Engineer: The target is the flagellar FliJ protein from Streptococcus sanguinis: MNDKKDSKRTWEQVRDEKIVVQEKIFDIQDKKRKITNLELEIDTRYSNSTLLLNELLYYNLSYKDEINRQTTLEQLQHTSDLLVSIIEKNKKLLQKEETAFEEKLKNLEREHKLIHLEEEKSRRKNYGY

The starting minibinder is: MSELEALRELQRKMDKALDELQEGLKTQREWVERLRDLLPPELWEAFAAVLDKSSQLVETFSPDLRRLRDAVKRQIERAEERER

The two are predicted to dock like this:
């Protein structure tokens, strides 16, 4: 009795897992692209706000209005820095995940080739009968 | 640059700043929704909390900026009346 299915995978099982892993790599790459585009949007938005509020410096604002402008600018810059920091942390997590799946794909490609060679070997033995 | 031209330029700058702040509030809500599927839950919650604080800041400052813009508008109207 040959119970190889429990300890050895078929060619089709490895093929299906390769597809799943490649789809996960594509999804991570798509997320990285979307996150990078969003980081640019955040930086652009806060830079534009800072520029526009800075241009109000040349209008003779009251003491209270000038303090409010400066406080707002400082807090907007701090907010932008925090948002970018969160985004960069996620980009590092996505990169680690991508690398792990890329290594898994390499291992699956090697396994797939070995299963193919073993199936060819079995076919030749059966033909020889 | 004439006084009237300077006031009109200032009004344009204030209108642009107000528009940017208001569009920022809309864009920030869109960012939170777009990031729901892109960030782990803990990072998404941190991002949303920072944006909520930013939104409160903008909402606190915008009335002050509107008051100033309206004052400039009245100065422009008075200057235009003097030129009639």
């Amino acid at each position: 009795m040959n119970d190889k299915k429990d300890s050895k995978r078929t060619w089709e099982q490895v093929r299906d897992e390769k597809i799943v892993v490649q789809e996960k790599i594509f999804d991570i790459q798509d997320k990285k692209r979307k996150i990078t585009n969003l980081e640019l949007e955040i930086d652009t938005r806060y830079s534009n706000s800072t520029l526009l509020l800075n241009e109000l410096l040349y209008y003779n604002l009251s003491y209270k209005d000038e303090i409010n402008r400066q406080t707002t600018l400082e807090q907007l810059q701090h907010t932008s820095d925090l948002l970018v920091s969160i985004i960069e942390k996620n980009k590092k997590l996505l990169q680690k995940e991508e690398t792990a799946f890329e290594e898994k794909l390499k291992n699956l490609e090697r396994e797939h080739k070995l299963i193919h060679l073993e199936e060819e070997k079995s076919r030749r033995k059966n033909y020889g009968y | 640059m004439s006084e009237l031209e300077a006031l009109r330029e200032l009004q344009r700058k204030m209108d642009k700043a107000l528009d940017e702040l208001q569009e920022g509030l809309k864009t920030q809500r869109e960012w939170v929704e777009r990031l729901r599927d892109l960030l782990p839950p803990e990072l998404w919650e941190a991002f949303a909390a920072v944006l909520d604080k930013s939104s409160q800041l903008v909402e606190t400052f915008s009335p002050d900026l509107r008051r100033l813009r309206d004052a400039v508008k009245r100065q422009i109207e008075r200057a235009e009346e003097r030129e009639r």

Analyst: Every structure and binding outcome here comes from prediction, with nothing measured.

Engineer: What happens with Q28A, L38F, L57D and R67H in the binder?

Analyst: The predicted effect is strongly negative. Originally, Q28 in the first helix hydrogen-bonds to target Y46, and L38 rests against target K31, K34 and I35. In the second helix, L57 lies on target T72, Q75 and L76, and R67 pairs with target D65. The variant has no reliable placement, so its contacts cannot single out a cause.

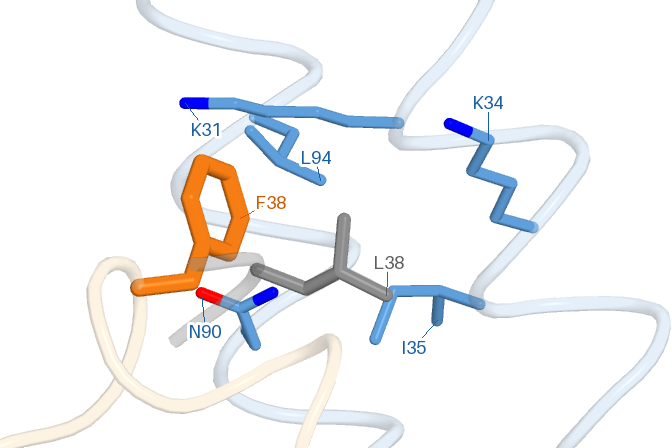
Binder L38F near target K31, K34, I35 and N90, overlaid on the earlier pose, with the old side chain gray, the new one orange and target residues blue. Dashes in these pictures mark polar contacts in a single prediction; the discussion ignores those that don't recur across predictions.

Engineer: And K16Y, L51A, S54T and F61I?

Analyst: This variant is predicted to bind much worse. Binder Y16 keeps the contact with target L52, and T54 adds a hydrogen bond to target T79. But A51 hardly reaches target L83, and where F61 covered target L53, N68, R69 and T72, I61 meets only T72. The binder also shifts, weakening its contacts with target R45. Lost packing along the second helix plausibly outweighs the new bond.

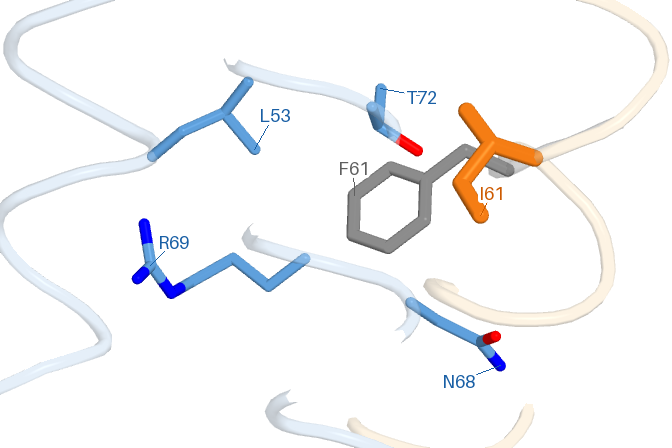
Binder F61I with target L53, N68, R69 and T72.

Engineer: How about L38A, L39I, F47L and V72I?

Analyst: The modelled interface deteriorates sharply, and no dependable pose emerges. Binder L39, in the loop, touched target N90, and V72 touched target Y59. F47, in the second helix, sat among target I42, L83, I86 and I87. Shrinking both F47 and L38 may leave nonpolar surface uncovered, though no swap is tested alone.

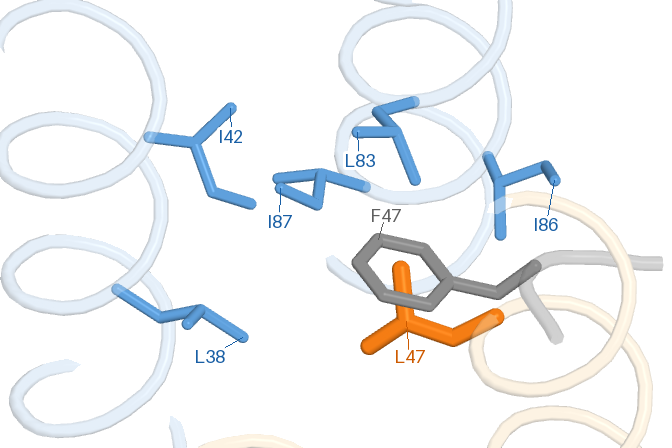
Binder F47L with target L38, I42, L83, I86 and I87.

Engineer: What does S54N do alone?

Analyst: It is predicted to improve binding. In the second helix, serine only hydrogen-bonded to target Y46. Asparagine keeps that bond and also presses against target Y46 and T79, although binder Q28 loses its own bond to Y46. A somewhat larger polar group seems to fill this spot better. This variant becomes the current lead.

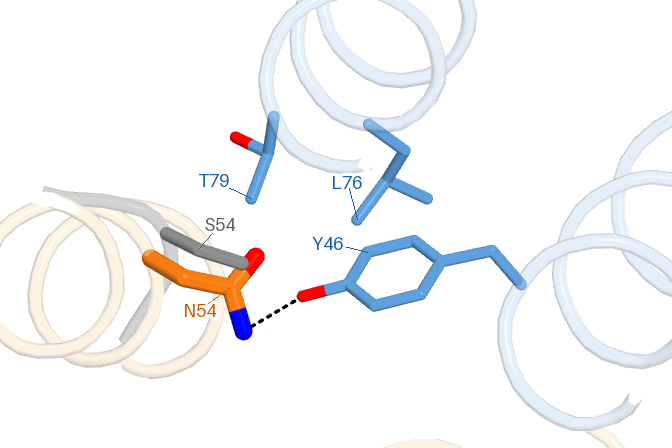
Binder S54N with target Y46, L76 and T79.

Engineer: With N54 in place, what about E20L?

Analyst: The predicted effect is negative. Midway along the first helix, glutamate formed a salt bridge with target R45 and lay against N48, S49 and L52. Leucine retains most of the packing but loses S49 and the bridge. Binder K13 gains a bridge to target E55, which apparently does not make up for removing a polar partner from the arginine.

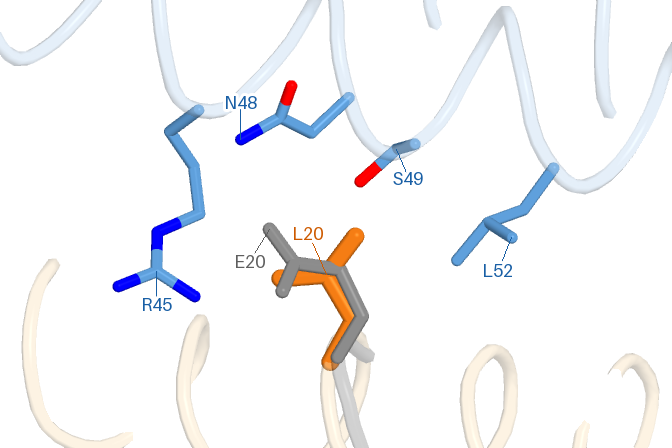
Binder E20L with target R45, N48, S49 and L52.

Engineer: What of A17L, E20R, R34L and L38V?

Analyst: Together they are predicted to impair binding severely. Binder L17 reaches target S49, L52 and L53 better than alanine did. However, the salt bridges from E20 to target R45 and from R34 to target E41 both disappear, and R20 brings a positive charge near R45. V38 also loses target K34 and the backbone bond to N90. These first-helix losses probably outweigh the added packing.

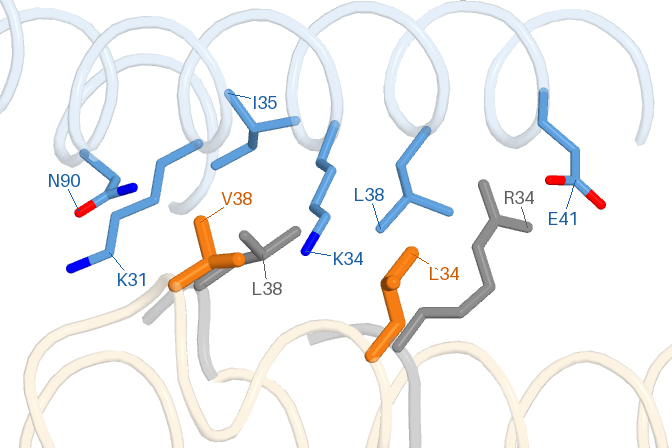
Binder L38V and R34L with target K31, K34, I35, L38, E41 and N90.

Engineer: And E20I, L21K, Q28M and W31Y, all in the first helix?

Analyst: The variant is predicted to bind far worse, with no trustworthy pose. In the current lead, L21 and Q28 only brush the target, but E20 pairs with target R45, and W31 spans target L38, E41, I42, R45 and Y46 while hydrogen-bonding to E41. Disturbing both of those positions is a plausible cause.

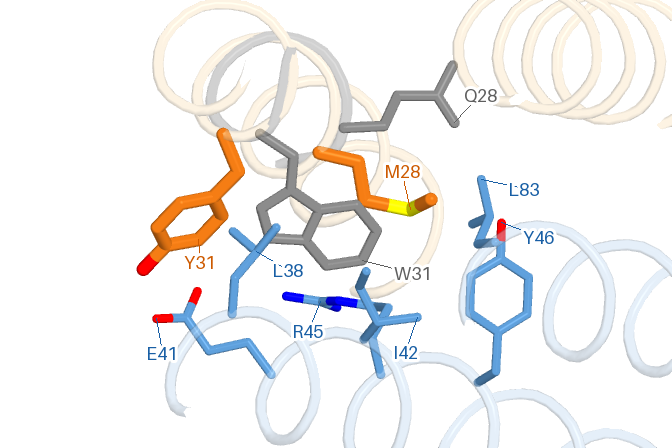
Binder W31Y and Q28M, overlaid on the earlier pose, with target L38, E41, I42, R45 and Y46.

Engineer: What about A6Y, near the binder's N-terminus?

Analyst: Predicted binding is essentially unchanged. Alanine had no consistent contact, whereas tyrosine lies against target Y59 and hydrogen-bonds to its backbone. The new contacts do not explain the lack of gain, and the swap is not kept.

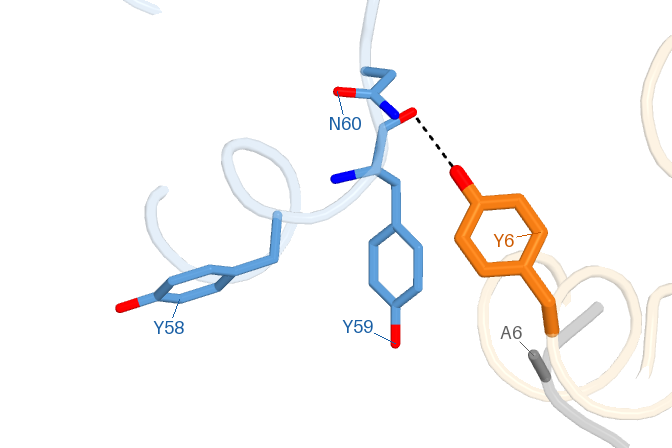
Binder A6Y with target Y58, Y59 and N60.

Engineer: How do L10K, K13D, K16E and W31F fare?

Analyst: The modelled interface deteriorates badly, leaving the binder's position uncertain. Along the first helix, L10 touched target Y59, K13 touched E55 and K16 touched L52. Aspartate at 13 could repel target E55, and phenylalanine lacks the ring NH with which W31 can bond to target E41. Either might contribute.

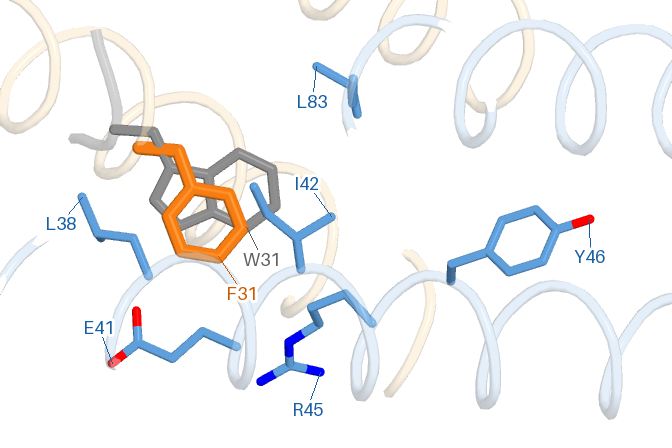
Binder W31F with target L38, E41, I42, R45 and Y46.

Engineer: And L10A, K13A, T27Q and L57P?

Analyst: The predicted effect is neutral, so the current lead stays. Both alanines touch target Y59, and binder Q27 hydrogen-bonds to target E41 as well as R45. P57 keeps target Q75 but gives up T72 and L76, while binder N54 loses its bond to target Y46. Gains and losses may cancel, even though proline usually strains a helix.

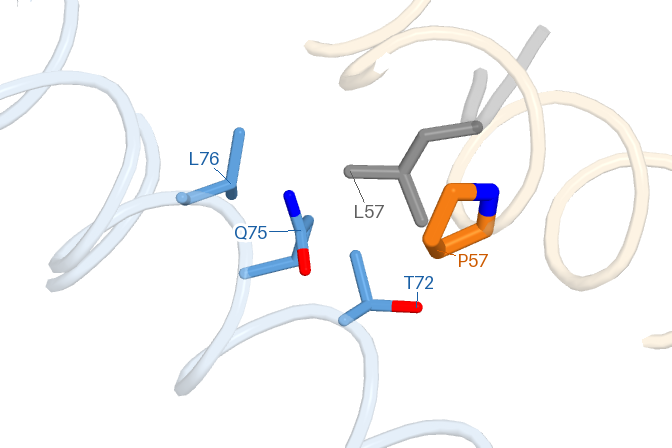
Binder L57P with target T72, Q75 and L76.

Engineer: What does F61L do by itself?

Analyst: It is predicted to impair binding greatly. The phenyl ring reached from the second helix to target L53, N68, R69 and T72. Leucine retains only T72, and binder L57 loses its contact with that residue. Being hydrophobic appears insufficient here: leucine has neither the ring's reach nor a polar group to offer instead.

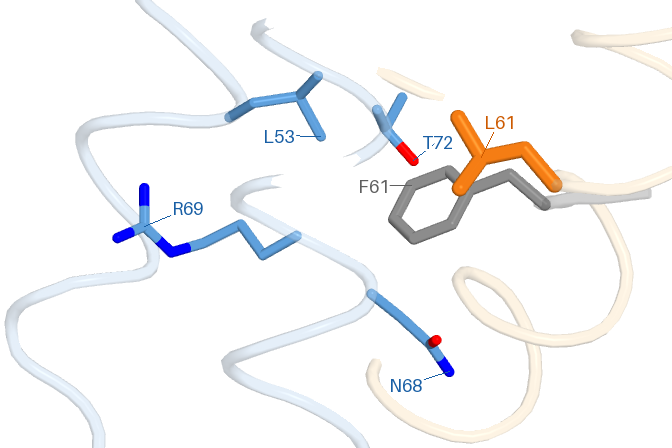
Binder F61L with target L53, N68, R69 and T72.

Engineer: What about K13A, A17V, E20N and F61N?

Analyst: The modelled interface improves. Binder A13 only grazes the target, but V17 settles against target L52, L53 and L56, a nonpolar patch that alanine scarcely reached. N20 replaces the salt bridge with hydrogen bonds to target R45 and S49. N61 trades the ring's packing for hydrogen bonds to target T72 and Q75, and binder N54 moves its bond from target Y46 to T79.

The amides may succeed where leucines did not because they can bond to polar neighbors, although the credit belongs to the set. All four swaps join S54N in the current lead.

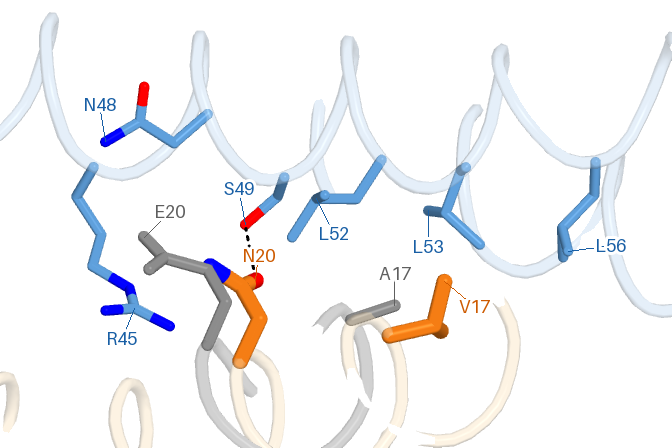
Binder E20N and A17V with target R45, N48, S49, L52, L53 and L56.

Engineer: From there, what does W31D do?

Analyst: That variant is predicted to bind worse. Aspartate forms a salt bridge with target R45, but gives up tryptophan's broad packing and its bond to target E41. Binder L35 also loses target I87. A charge pair seems a poor substitute for a large ring covering target L38, I42 and Y46.

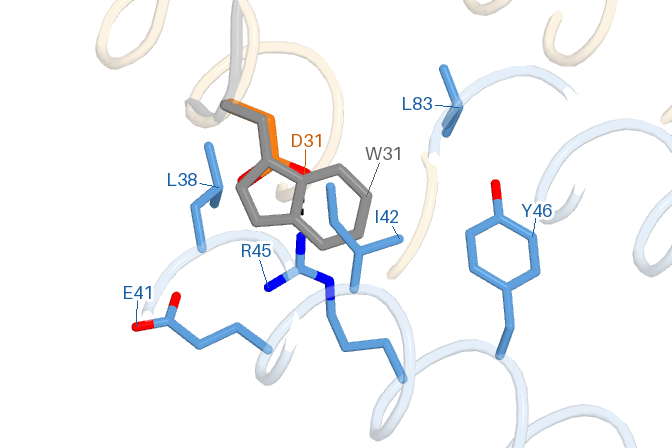
Binder W31D with target L38, E41, I42, R45 and Y46.

Engineer: And L35E, L38E, L43Y and L51M?

Analyst: The predicted effect is heavily negative, and the binder finds no convincing placement. These leucines flank the loop or lie in the second helix. L35 touched target L38 and I87, L38 touched target I35 and nearby lysines, L43 touched I86, K89 and N90, and L51 touched L83. Putting glutamates against nonpolar surface could be costly, even with lysines close by.

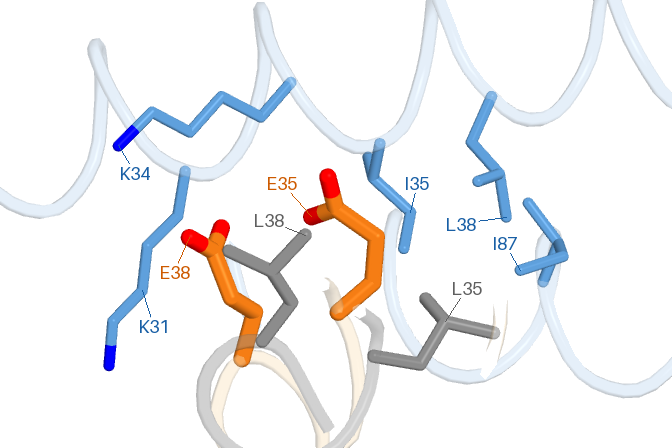
Binder L38E and L35E, overlaid on the earlier pose, with target K31, K34, I35, L38 and I87.

Engineer: How about E9R, L21K, Q28N and L68I?

Analyst: The modelled interface deteriorates. Binder R9 still meets target Y59, I68 still meets target D65, and position 21 remains marginal. The shorter N28 loses the bond to target Y46 that Q28 has regained in the current lead. Binder L35 and L65 also lose packing, so the cost may be spread out.

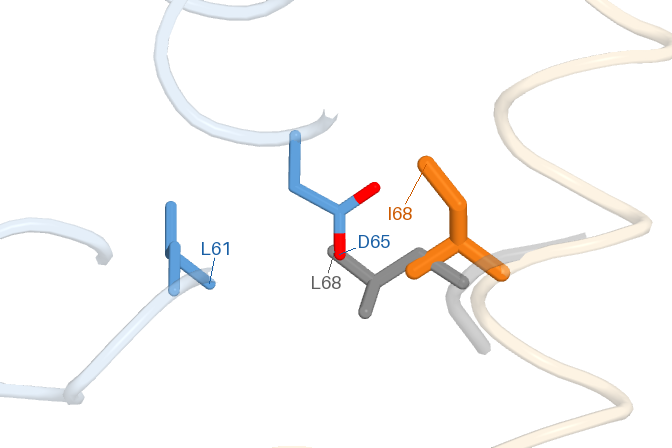
Binder L68I with target L61 and D65.

Engineer: What does A6Y do on the current lead?

Analyst: It leaves predicted binding about where it was. Alanine barely reached target Y59, while tyrosine rests on it and now bonds to the backbone of target N60. Extra contact at this end of the interface again brings no clear benefit, and the swap is left out.

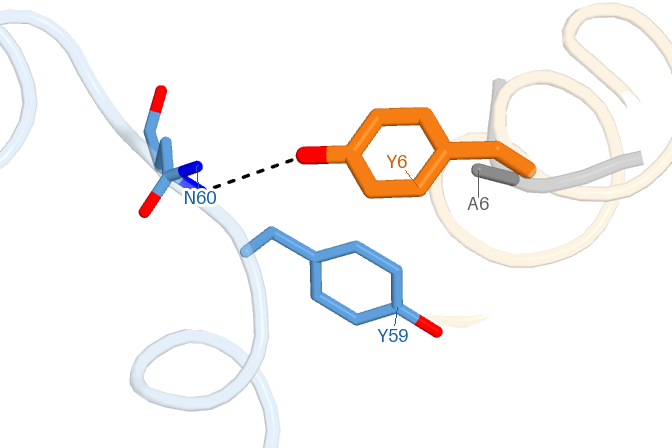
Binder A6Y with target Y59 and N60.

Engineer: And L10F, V17D, L38D and L51A?

Analyst: They are predicted to impair binding drastically, with no reliable pose to inspect. Binder L10 touched target Y59, V17 covered the target's L52, L53 and L56 patch, L38 met target I35, and L51 met target L83. Aspartates at nonpolar contacts, together with a shortened side chain at 51, probably remove too much hydrophobic packing.

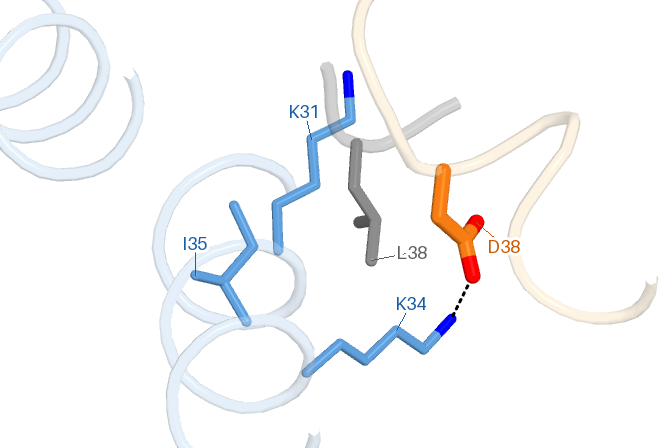
Binder L38D with target K31, K34 and I35.

Engineer: What happens with D37N, P40A, A46E and L57K?

Analyst: The modelled interface is no better or worse, and the current lead stands. Binder N37 skims target K31 as aspartate did, and A40 in the loop gains a backbone bond to target N90. In the second helix, E46 leans on target I86 and K57 keeps Q75, while binder L35 loses target I87. The swapped positions had light contacts, which may explain their tolerance.

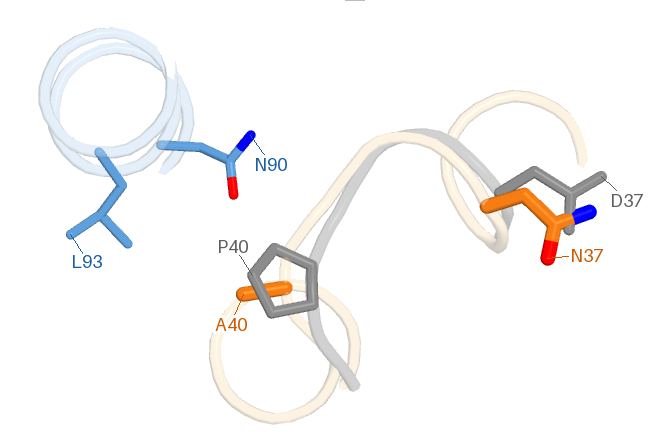
Binder P40A and D37N with target N90 and L93.

Engineer: And M14I, K16R, N61Y and L68V?

Analyst: This variant is predicted to bind about as well, so it is not adopted. Binder I14 largely withdraws from target L56, R16 adds a salt bridge to target E55, and V68 keeps target D65. Y61 exchanges asparagine's hydrogen bonds for the packing phenylalanine had on target L53, N68, R69 and T72. Binder Q28 and N54 lose their hydrogen bonds too. This suggests that either a ring or an amide can serve at 61.

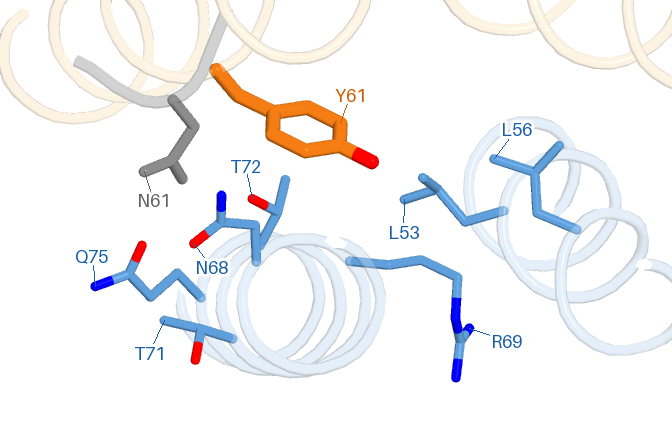
Binder N61Y with target L53, N68, R69, T72 and Q75.

Engineer: Which design is best overall?

Analyst: The one carrying K13A, A17V, E20N, S54N and F61N, which is predicted to bind far better than the start and has a confidently modelled interface: MSELEALRELQRAMDKVLDNLQEGLKTQREWVERLRDLLPPELWEAFAAVLDKNSQLVETNSPDLRRLRDAVKRQIERAEERER

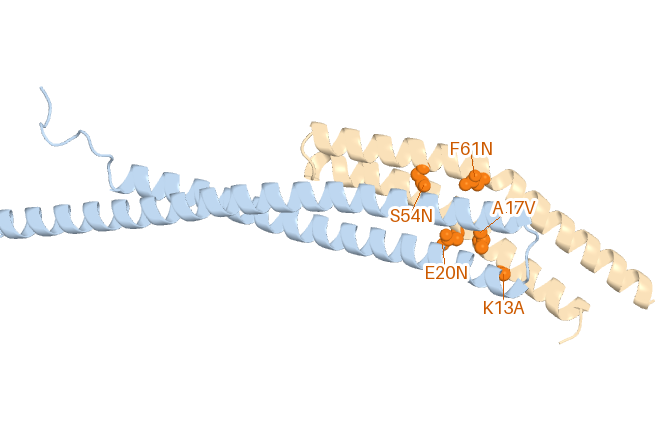
The final complex, with the target pale blue, the binder pale orange and side chains that differ from the start as orange spheres.

Engineer: So what does this target want from a binder?

Analyst: The predictions favor a hydrophobic core with well-placed polar groups alongside. Binder W31 supplies a large ring over target L38, I42 and Y46 and a bond to E41. Binder L35, L38, L43, F47, V50 and L51 cover the surface around target I35, L83, I86 and I87, and V17 suits the patch at target L52, L53 and L56. The evidence for these, apart from W31, comes from contacts and combined swaps.

At binder position 20, the models prefer a polar partner for target R45, such as asparagine or glutamate. At 54 they favor asparagine, near target Y46 and T79. At 61 they accept an aromatic ring or an asparagine bonding to target T72 and Q75.

They disfavor leucine at 20 or 61 and aspartate at 31, and, less certainly, shrinking the core leucines or putting acidic side chains on the hydrophobic patches. Extra contacts at the edge, as with tyrosine at 6, bring no clear predicted gain.